Swapping residues in a minibinder against a PASTA domain protein

The target is a PASTA domain-containing protein from Actinobacteria bacterium BACL2 MAG-120920-bin34, possibly just one domain of it.

Target sequence: MTLTISDGPGDAIVPTGLLGKPLEEVRAALTAAGLRVSRTIAVDSEQEPGIVLKITPEPGSTVEAGTGVVLEIASGNISVPSLVGLNEIEARTILTQAGFLVKIVEAYDANQVIGSVLAQAPNAGEVKLIGSSVTITINKTQD

Starting binder sequence: SKKEEEEREDLIQQVLDVMIVQLKKKVERAKKVGMGLSYEKVLEYFRSRFGDKMDEEDIEEAFRRFKENKEVQEMRKEIKERYGK

All structures and binding effects here are computed predictions, and none was measured in a lab.

The first design carries V33T/G36T, and its predicted affinity is an improvement over the starting binder. Neither the binder's Val33, in helix 1, nor its Gly36, in the following loop, has a steady contact with the target. Afterwards Thr33 grazes the target's Leu19 and Gly20, while Thr36 still makes no steady contact. Replacing glycine may stiffen the loop, but the two swaps come together, so neither can take the credit. This design becomes the template, the best so far and the base for the next swap.

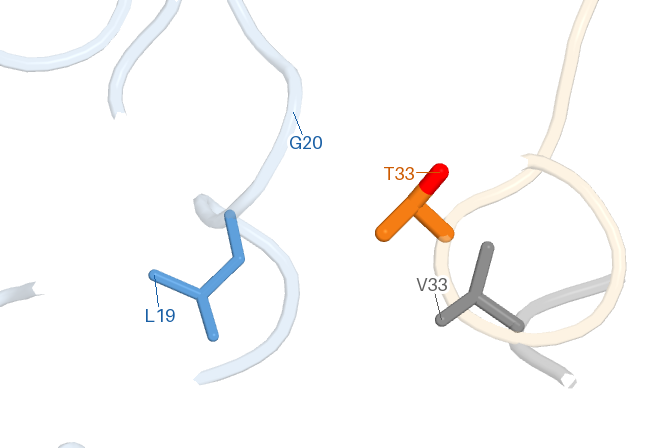
V33T beside the target's Leu19 and Gly20, with the old side chain in gray, the new one in orange and target residues in blue. Each close-up shows one of several predicted models, with close polar atoms joined by dashes; the text goes by what most predictions agree on, which may be fewer bonds.

For E60K, predicted binding to the target is higher. The swap reverses a charge in the binder's helix 3, where neither glutamate nor lysine makes steady contact with the target. The contacts don't explain the gain, though a better charge balance within the binder is one possibility. E60K joins the template.

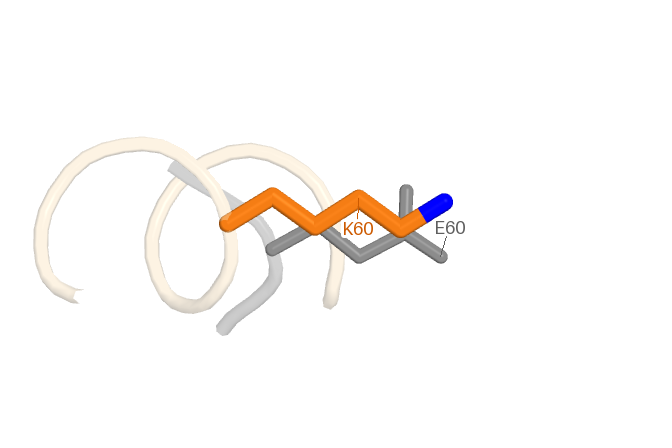
E60K, with no target residue close enough to be drawn.

The V21F/R49F design is predicted to be affinity-reducing. In the binder's helix 1, Phe21 rests on the target's Gln97 just as valine does. In helix 2, Arg49 only brushes the target's Pro49, Leu129, Ile130 and Gly131, whereas Phe49 packs against Pro49 and Ile130. Elsewhere the binder gains contacts through Leu11 and Lys26, but its Val15 leaves the target's Leu101 and its Lys25 loses a salt bridge to the target's Glu46. Those losses may outweigh the added packing, and the template stays as it is.

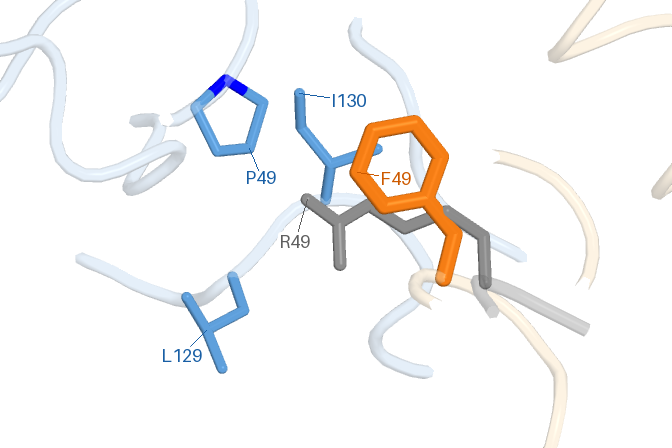
R49F with the target's Pro49, Leu129 and Ile130.

Modeling suggests that with R49I/F50Y the binder roughly retains its affinity. Both swaps are in helix 2. Ile49 trades arginine's light contacts for packing on the target's Ile130, and Tyr50 keeps phenylalanine's contact with the target's Leu101 but not with Gly131. The binder's Lys53 now packs on Gly131, giving up its hydrogen bond there and its contacts with the target's Leu101 and Ser132. The gains and losses may simply cancel, and neither swap is kept.

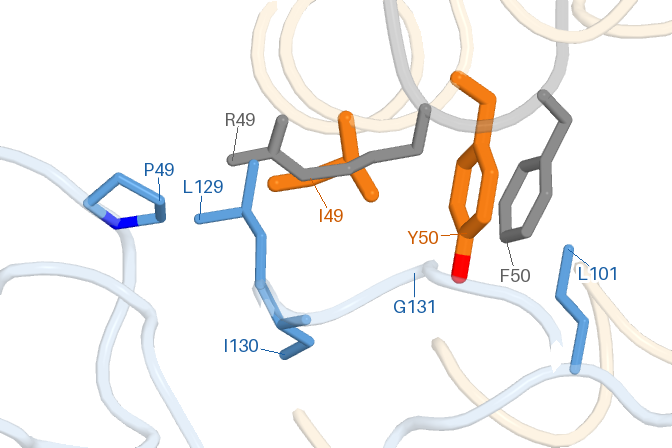
R49I/F50Y with the target's Pro49, Leu101, Leu129, Ile130 and Gly131.

What happens to predicted binding with V21Y is that it stays about the same. The binder's Val21 lies against the target's Gln97, and the larger tyrosine reaches Thr96 as well. There seems to be room for a ring beside this target helix, but little reward for covering more of its polar surface. The template keeps valine.

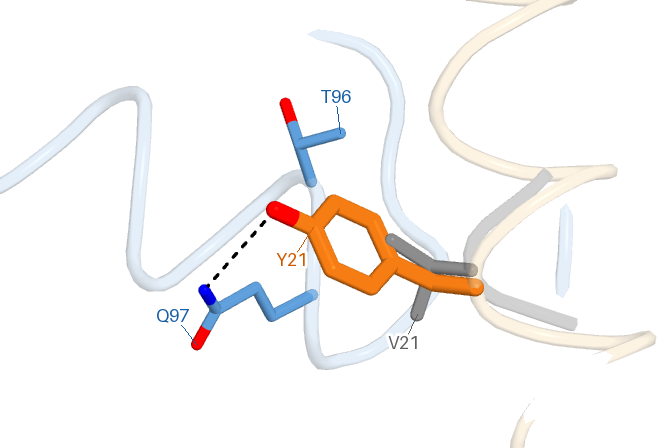
V21Y with the target's Thr96 and Gln97.

With A62V, predicted affinity shows a large improvement over the template. Position 62 is in the binder's helix 3 and has no steady target contact as either alanine or valine. The changes appear elsewhere. The binder's Met35 now packs on the target's Leu19 and Gly20, and its Thr36 forms a backbone-to-backbone hydrogen bond with Leu19, while its Lys53 loses contact with the target's Ser132. My inference is that the bulkier valine adjusts the binder's own packing and so presents the loop better. A62V is carried forward.

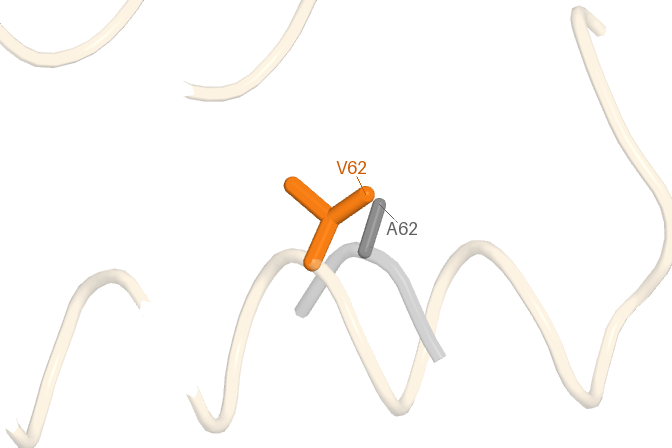
A62V, with no target residue near enough to be shown.

For V15T/D17N, predicted binding is essentially steady. Both positions are in the binder's helix 1. Val15 packs on the target's Leu101, and threonine, similar in shape but more polar, only grazes it. Asn17 skims the target's Thr96 as aspartate does, and the binder's Lys26 gains a hydrogen bond to the target's Gln47. The weaker hydrophobic contact seems affordable in this pairing, but the template is unchanged.

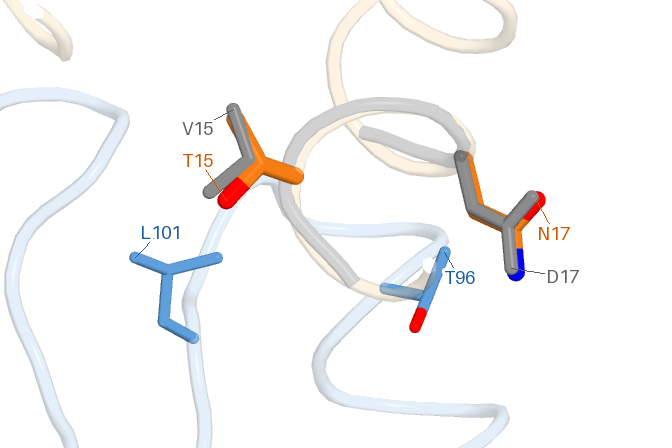
V15T/D17N with the target's Thr96 and Leu101.

The Y45V design comes out as affinity-reducing in the prediction. The binder's Tyr45, in helix 2, spans the target's Glu48, Pro49 and Ile130, bridging two loops, while valine reaches only Glu48. The binder also loses the hydrogen bonds from Thr36 to the target's Leu19 and from Arg49 to the backbone of the target's Ile130. Its Gln14 gains packing on the target's Val102, apparently too little to compensate. The broad ring probably helps seat the neighboring contacts, and tyrosine stays.

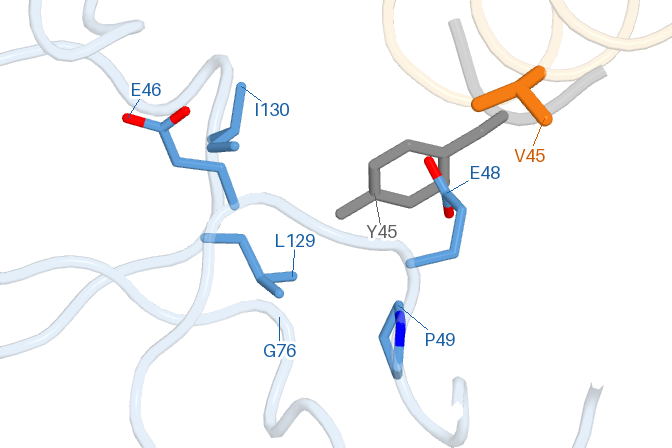
Y45V with nearby target residues, including Glu48, Pro49 and Ile130.

Modeling suggests that with Y45K/F50V the binder loses a great deal of affinity. Lys45 packs only on the target's Glu48, with no salt bridge despite the opposite charges. Val50 makes no steady contact, where phenylalanine covers the target's Leu101 and Gly131. The binder's Arg49 also lets go of the target's Leu129 and Ile130, although its Lys26 gains a hydrogen bond to the target's Gln47. Removing both rings likely strips helix 2 of much of its hold, so the pair is dropped.

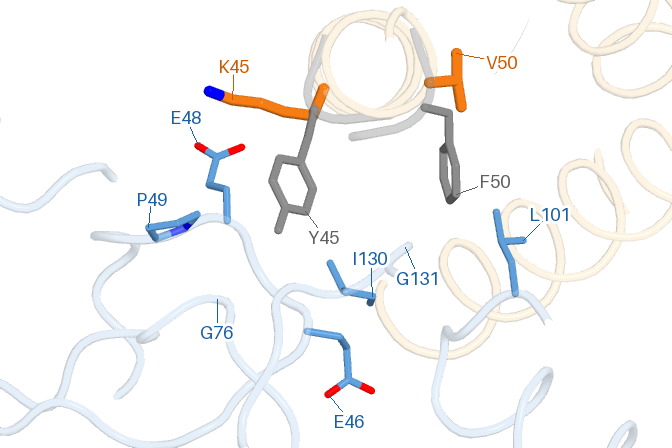
Y45K/F50V with nearby target residues, including Glu48, Pro49, Leu101, Ile130 and Gly131.

With D10V/Y45N, predicted binding goes down sharply. The binder's Asp10, in helix 1, forms a salt bridge with the target's Arg92, which uncharged valine cannot replace. The small, polar Asn45 hardly reaches the target's Glu48 and misses Pro49 and Ile130. The binder's Thr36 again loses its hydrogen bonds to the target's Leu19, and its Arg49 shifts its packing from the target's Leu129 to Ile130. Either swap could account for much of the drop, and neither is kept.

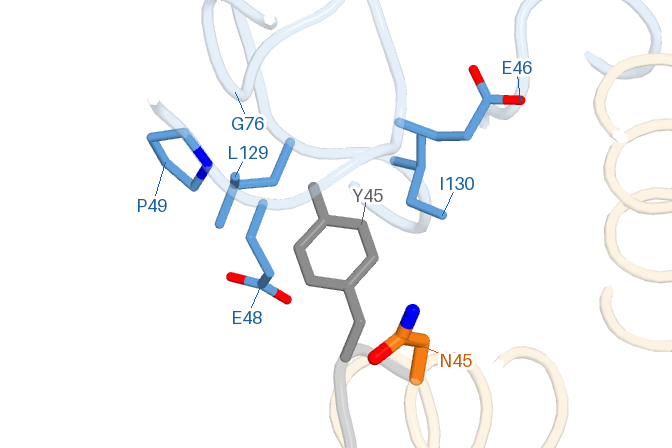
Y45N with nearby target residues, including Glu48, Pro49 and Ile130.

The predicted affinity with Q22L shows no real departure from the template. The binder's Gln22, in helix 1, packs on the target's Ile130, and leucine does the same while adding Glu46. The binder's Arg49 also gains packing on Ile130, but its Phe50 slips off the target's Leu101. A greasier side chain suits isoleucine in principle, yet here it seems only to redistribute contacts. Glutamine stays.

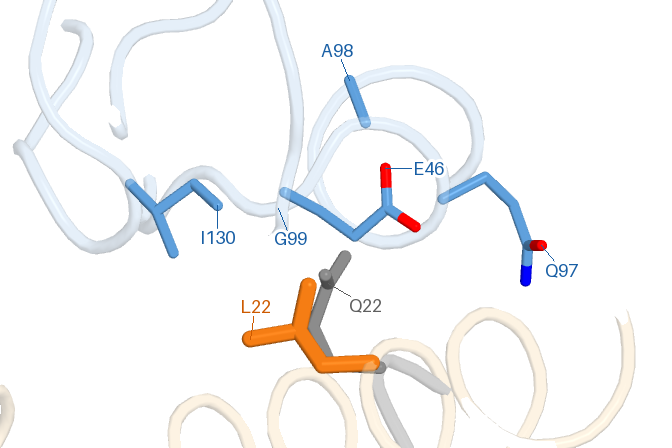
Q22L with nearby target residues, including Glu46 and Ile130.

For Y45L, predicted binding is lower. Like valine, leucine keeps the target's Glu48 and loses Pro49 and Ile130. The binder's Arg49 picks up packing on Ile130, but its Thr36 loses the backbone-to-backbone bond with the target's Leu19, and its Phe50 leaves the target's Leu101. Hydrophobicity alone appears insufficient at position 45, which probably needs the reach and flat face of the tyrosine that the template keeps.

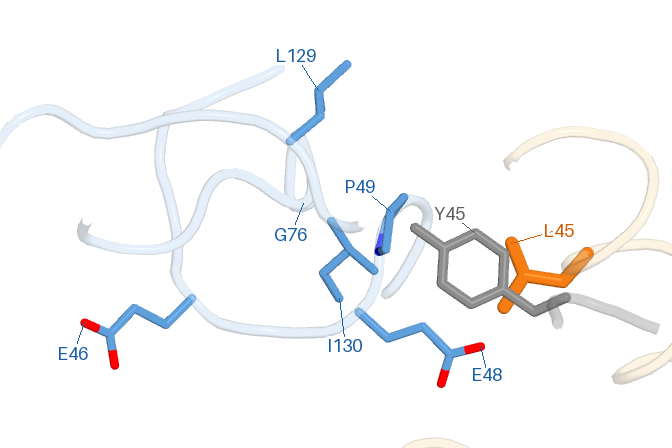
Y45L with nearby target residues, including Glu48, Pro49 and Ile130.

The K53A design is predicted to be about affinity-neutral. The binder's Lys53, in the loop after helix 2, packs on the target's Leu101 and hydrogen bonds to the backbone of Gly131, while alanine makes no steady contact. Those interactions may be worth little because a flexible lysine pays for them in lost motion and lost contact with water. With no gain predicted, lysine stays.

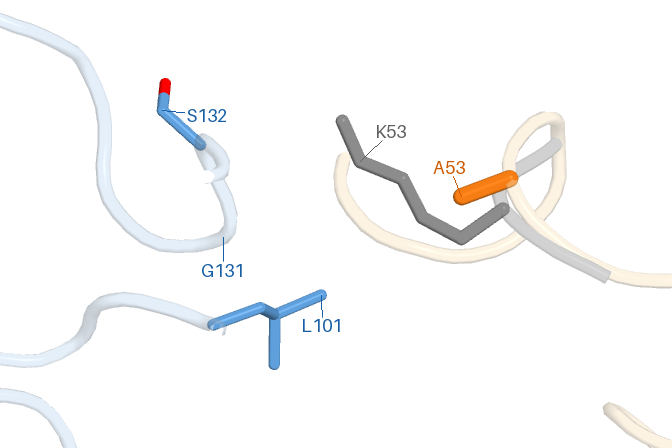
K53A with the target's Leu101, Gly131 and Ser132.

Modeling suggests that V18P costs the binder much of its affinity. Proline packs on the target's Thr96 and Gly99 just as valine does, but it sits in the middle of the binder's helix 1 and has no backbone NH to continue the helical hydrogen bonds. Earlier in that helix, Asp10 loses its salt bridge to the target's Arg92, and Gln14 loses its hydrogen bond to the backbone of the target's Val102. New contacts through the binder's Gln22 and Arg49 don't make up for this. A distorted helix is the likely cause, and valine stays.

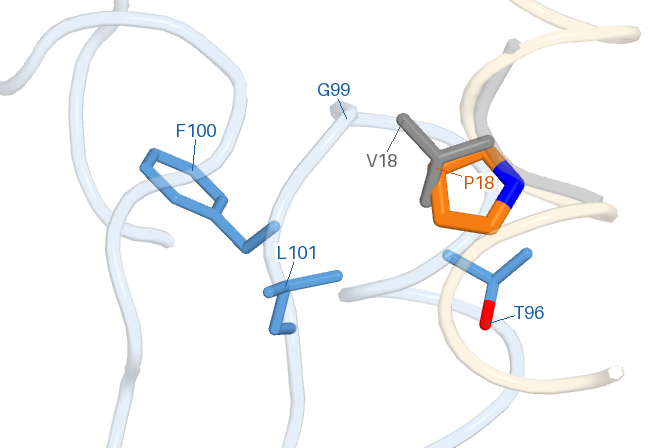
V18P with the target's Thr96, Gly99, Phe100 and Leu101.

What happens to predicted binding with F50K is that it goes down. The binder's Phe50 covers the target's Leu101 and Gly131, whereas lysine holds neither, and the binder's Lys53 loses its hydrogen bond to Gly131 too. This patch seems to suit a broad, uncharged ring, which fits tyrosine keeping the Leu101 contact and valine losing it. The swap is dropped.

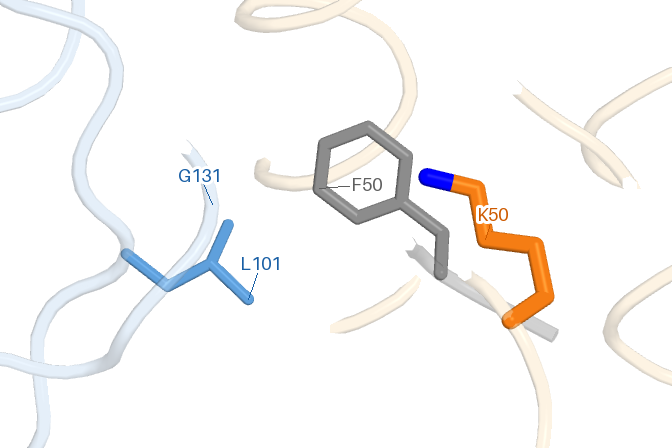
F50K with the target's Leu101 and Gly131.

With R49F alone, predicted affinity declines from the template. In this template the binder's Arg49 packs on the target's Leu129 and hydrogen bonds to the backbone of Ile130. Phenylalanine keeps the packing, but its ring cannot donate that bond, and a new salt bridge from the binder's Lys26 to the target's Glu48 doesn't rescue it. The lost bond may matter, though isoleucine is tolerated alongside F50Y in an earlier template, so the ring's shape could also be at fault. Arginine stays.

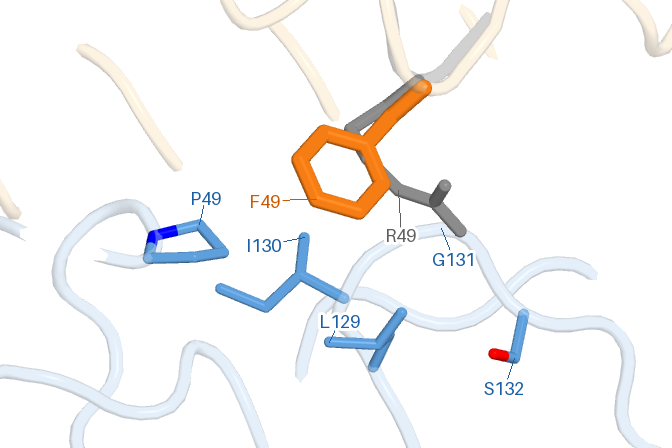
R49F with nearby target residues, including Leu129 and Ile130.

For L11F, predicted binding holds about steady. The binder's Leu11, in helix 1, only brushes the target's Leu101, and phenylalanine packs against it properly. The binder's Val15, Phe50 and Lys53 already surround that leucine, so another contact may have little left to bury. The template is unchanged.

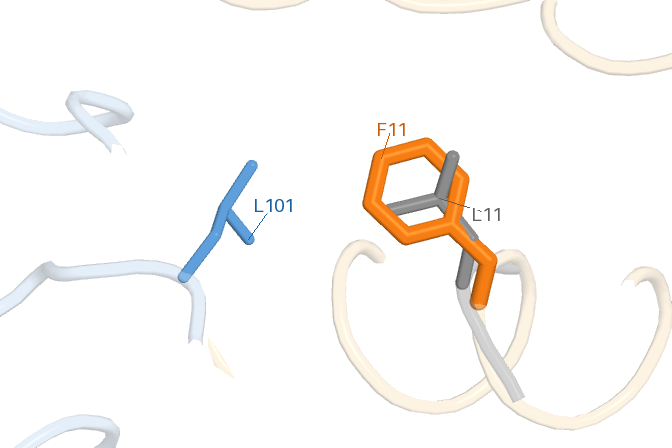
L11F with the target's Leu101.

The Q22W/K25M design is classed as affinity-reducing by the prediction. In the binder's helix 1, Trp22 keeps glutamine's contact with the target's Ile130, spreads over Glu46, Gln47 and Glu48, and hydrogen bonds to the backbone of Glu46. Met25 packs on the target's Glu46 but gives up lysine's hydrogen bond to the backbone of Gln97. The binder's Lys26 and Met35 gain contacts, while its Lys53 loses the bond to the target's Gly131. Covering an acidic loop with hydrophobic groups while removing a positive charge may be costly, though the two swaps can't be separated. Neither is kept.

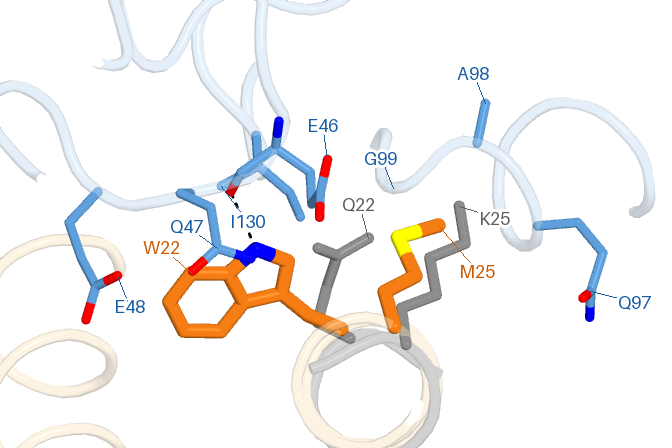
Q22W/K25M with nearby target residues, including Glu46, Gln47, Glu48, Gln97 and Ile130.

The best design overall carries V33T/G36T/E60K/A62V. It is predicted to bind far better than the starting binder, and its interface is modeled with confidence.

Final binder sequence: SKKEEEEREDLIQQVLDVMIVQLKKKVERAKKTGMTLSYEKVLEYFRSRFGDKMDEEDIKEVFRRFKENKEVQEMRKEIKERYGK

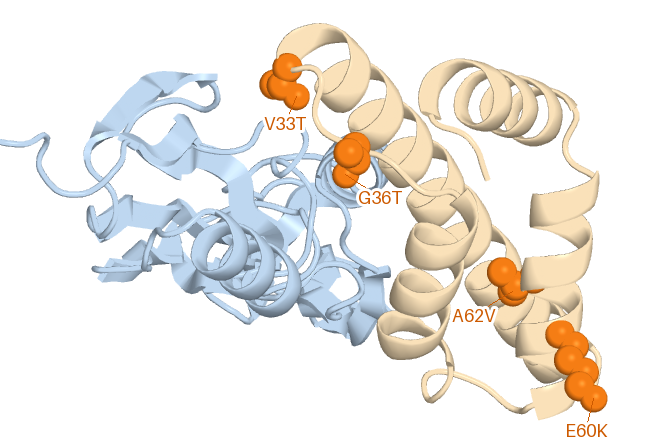
The whole final complex, with the target in pale blue, the binder in pale orange and the side chains that differ from the start as orange spheres.

For this target, the predictions favor two aromatic side chains on the binder's helix 2: tyrosine at 45 across the target's Glu48, Pro49 and Ile130, and a ring at 50 against its Leu101. Between them, arginine at 49 is preferred to phenylalanine. They also favor an unbroken helix 1, with Val18 on the target's Thr96 and Gly99, Asp10 paired with its Arg92, and Gln14 and Lys25 bonding to its backbone, although those polar residues are never swapped alone. The binder's Met35 and Thr36 add a hold on the target's Leu19 and Gly20. That hold appears with Val62, which, like Lys60, is favored without any steady target contact of its own.

The predictions argue against proline at binder position 18, smaller or nonaromatic residues at 45, lysine at 50, and tryptophan at 22 combined with methionine at 25. Positions 11, 21 and 53 tolerate the single swaps tried, as does 22 with leucine, but extra contacts alone bring no predicted gain.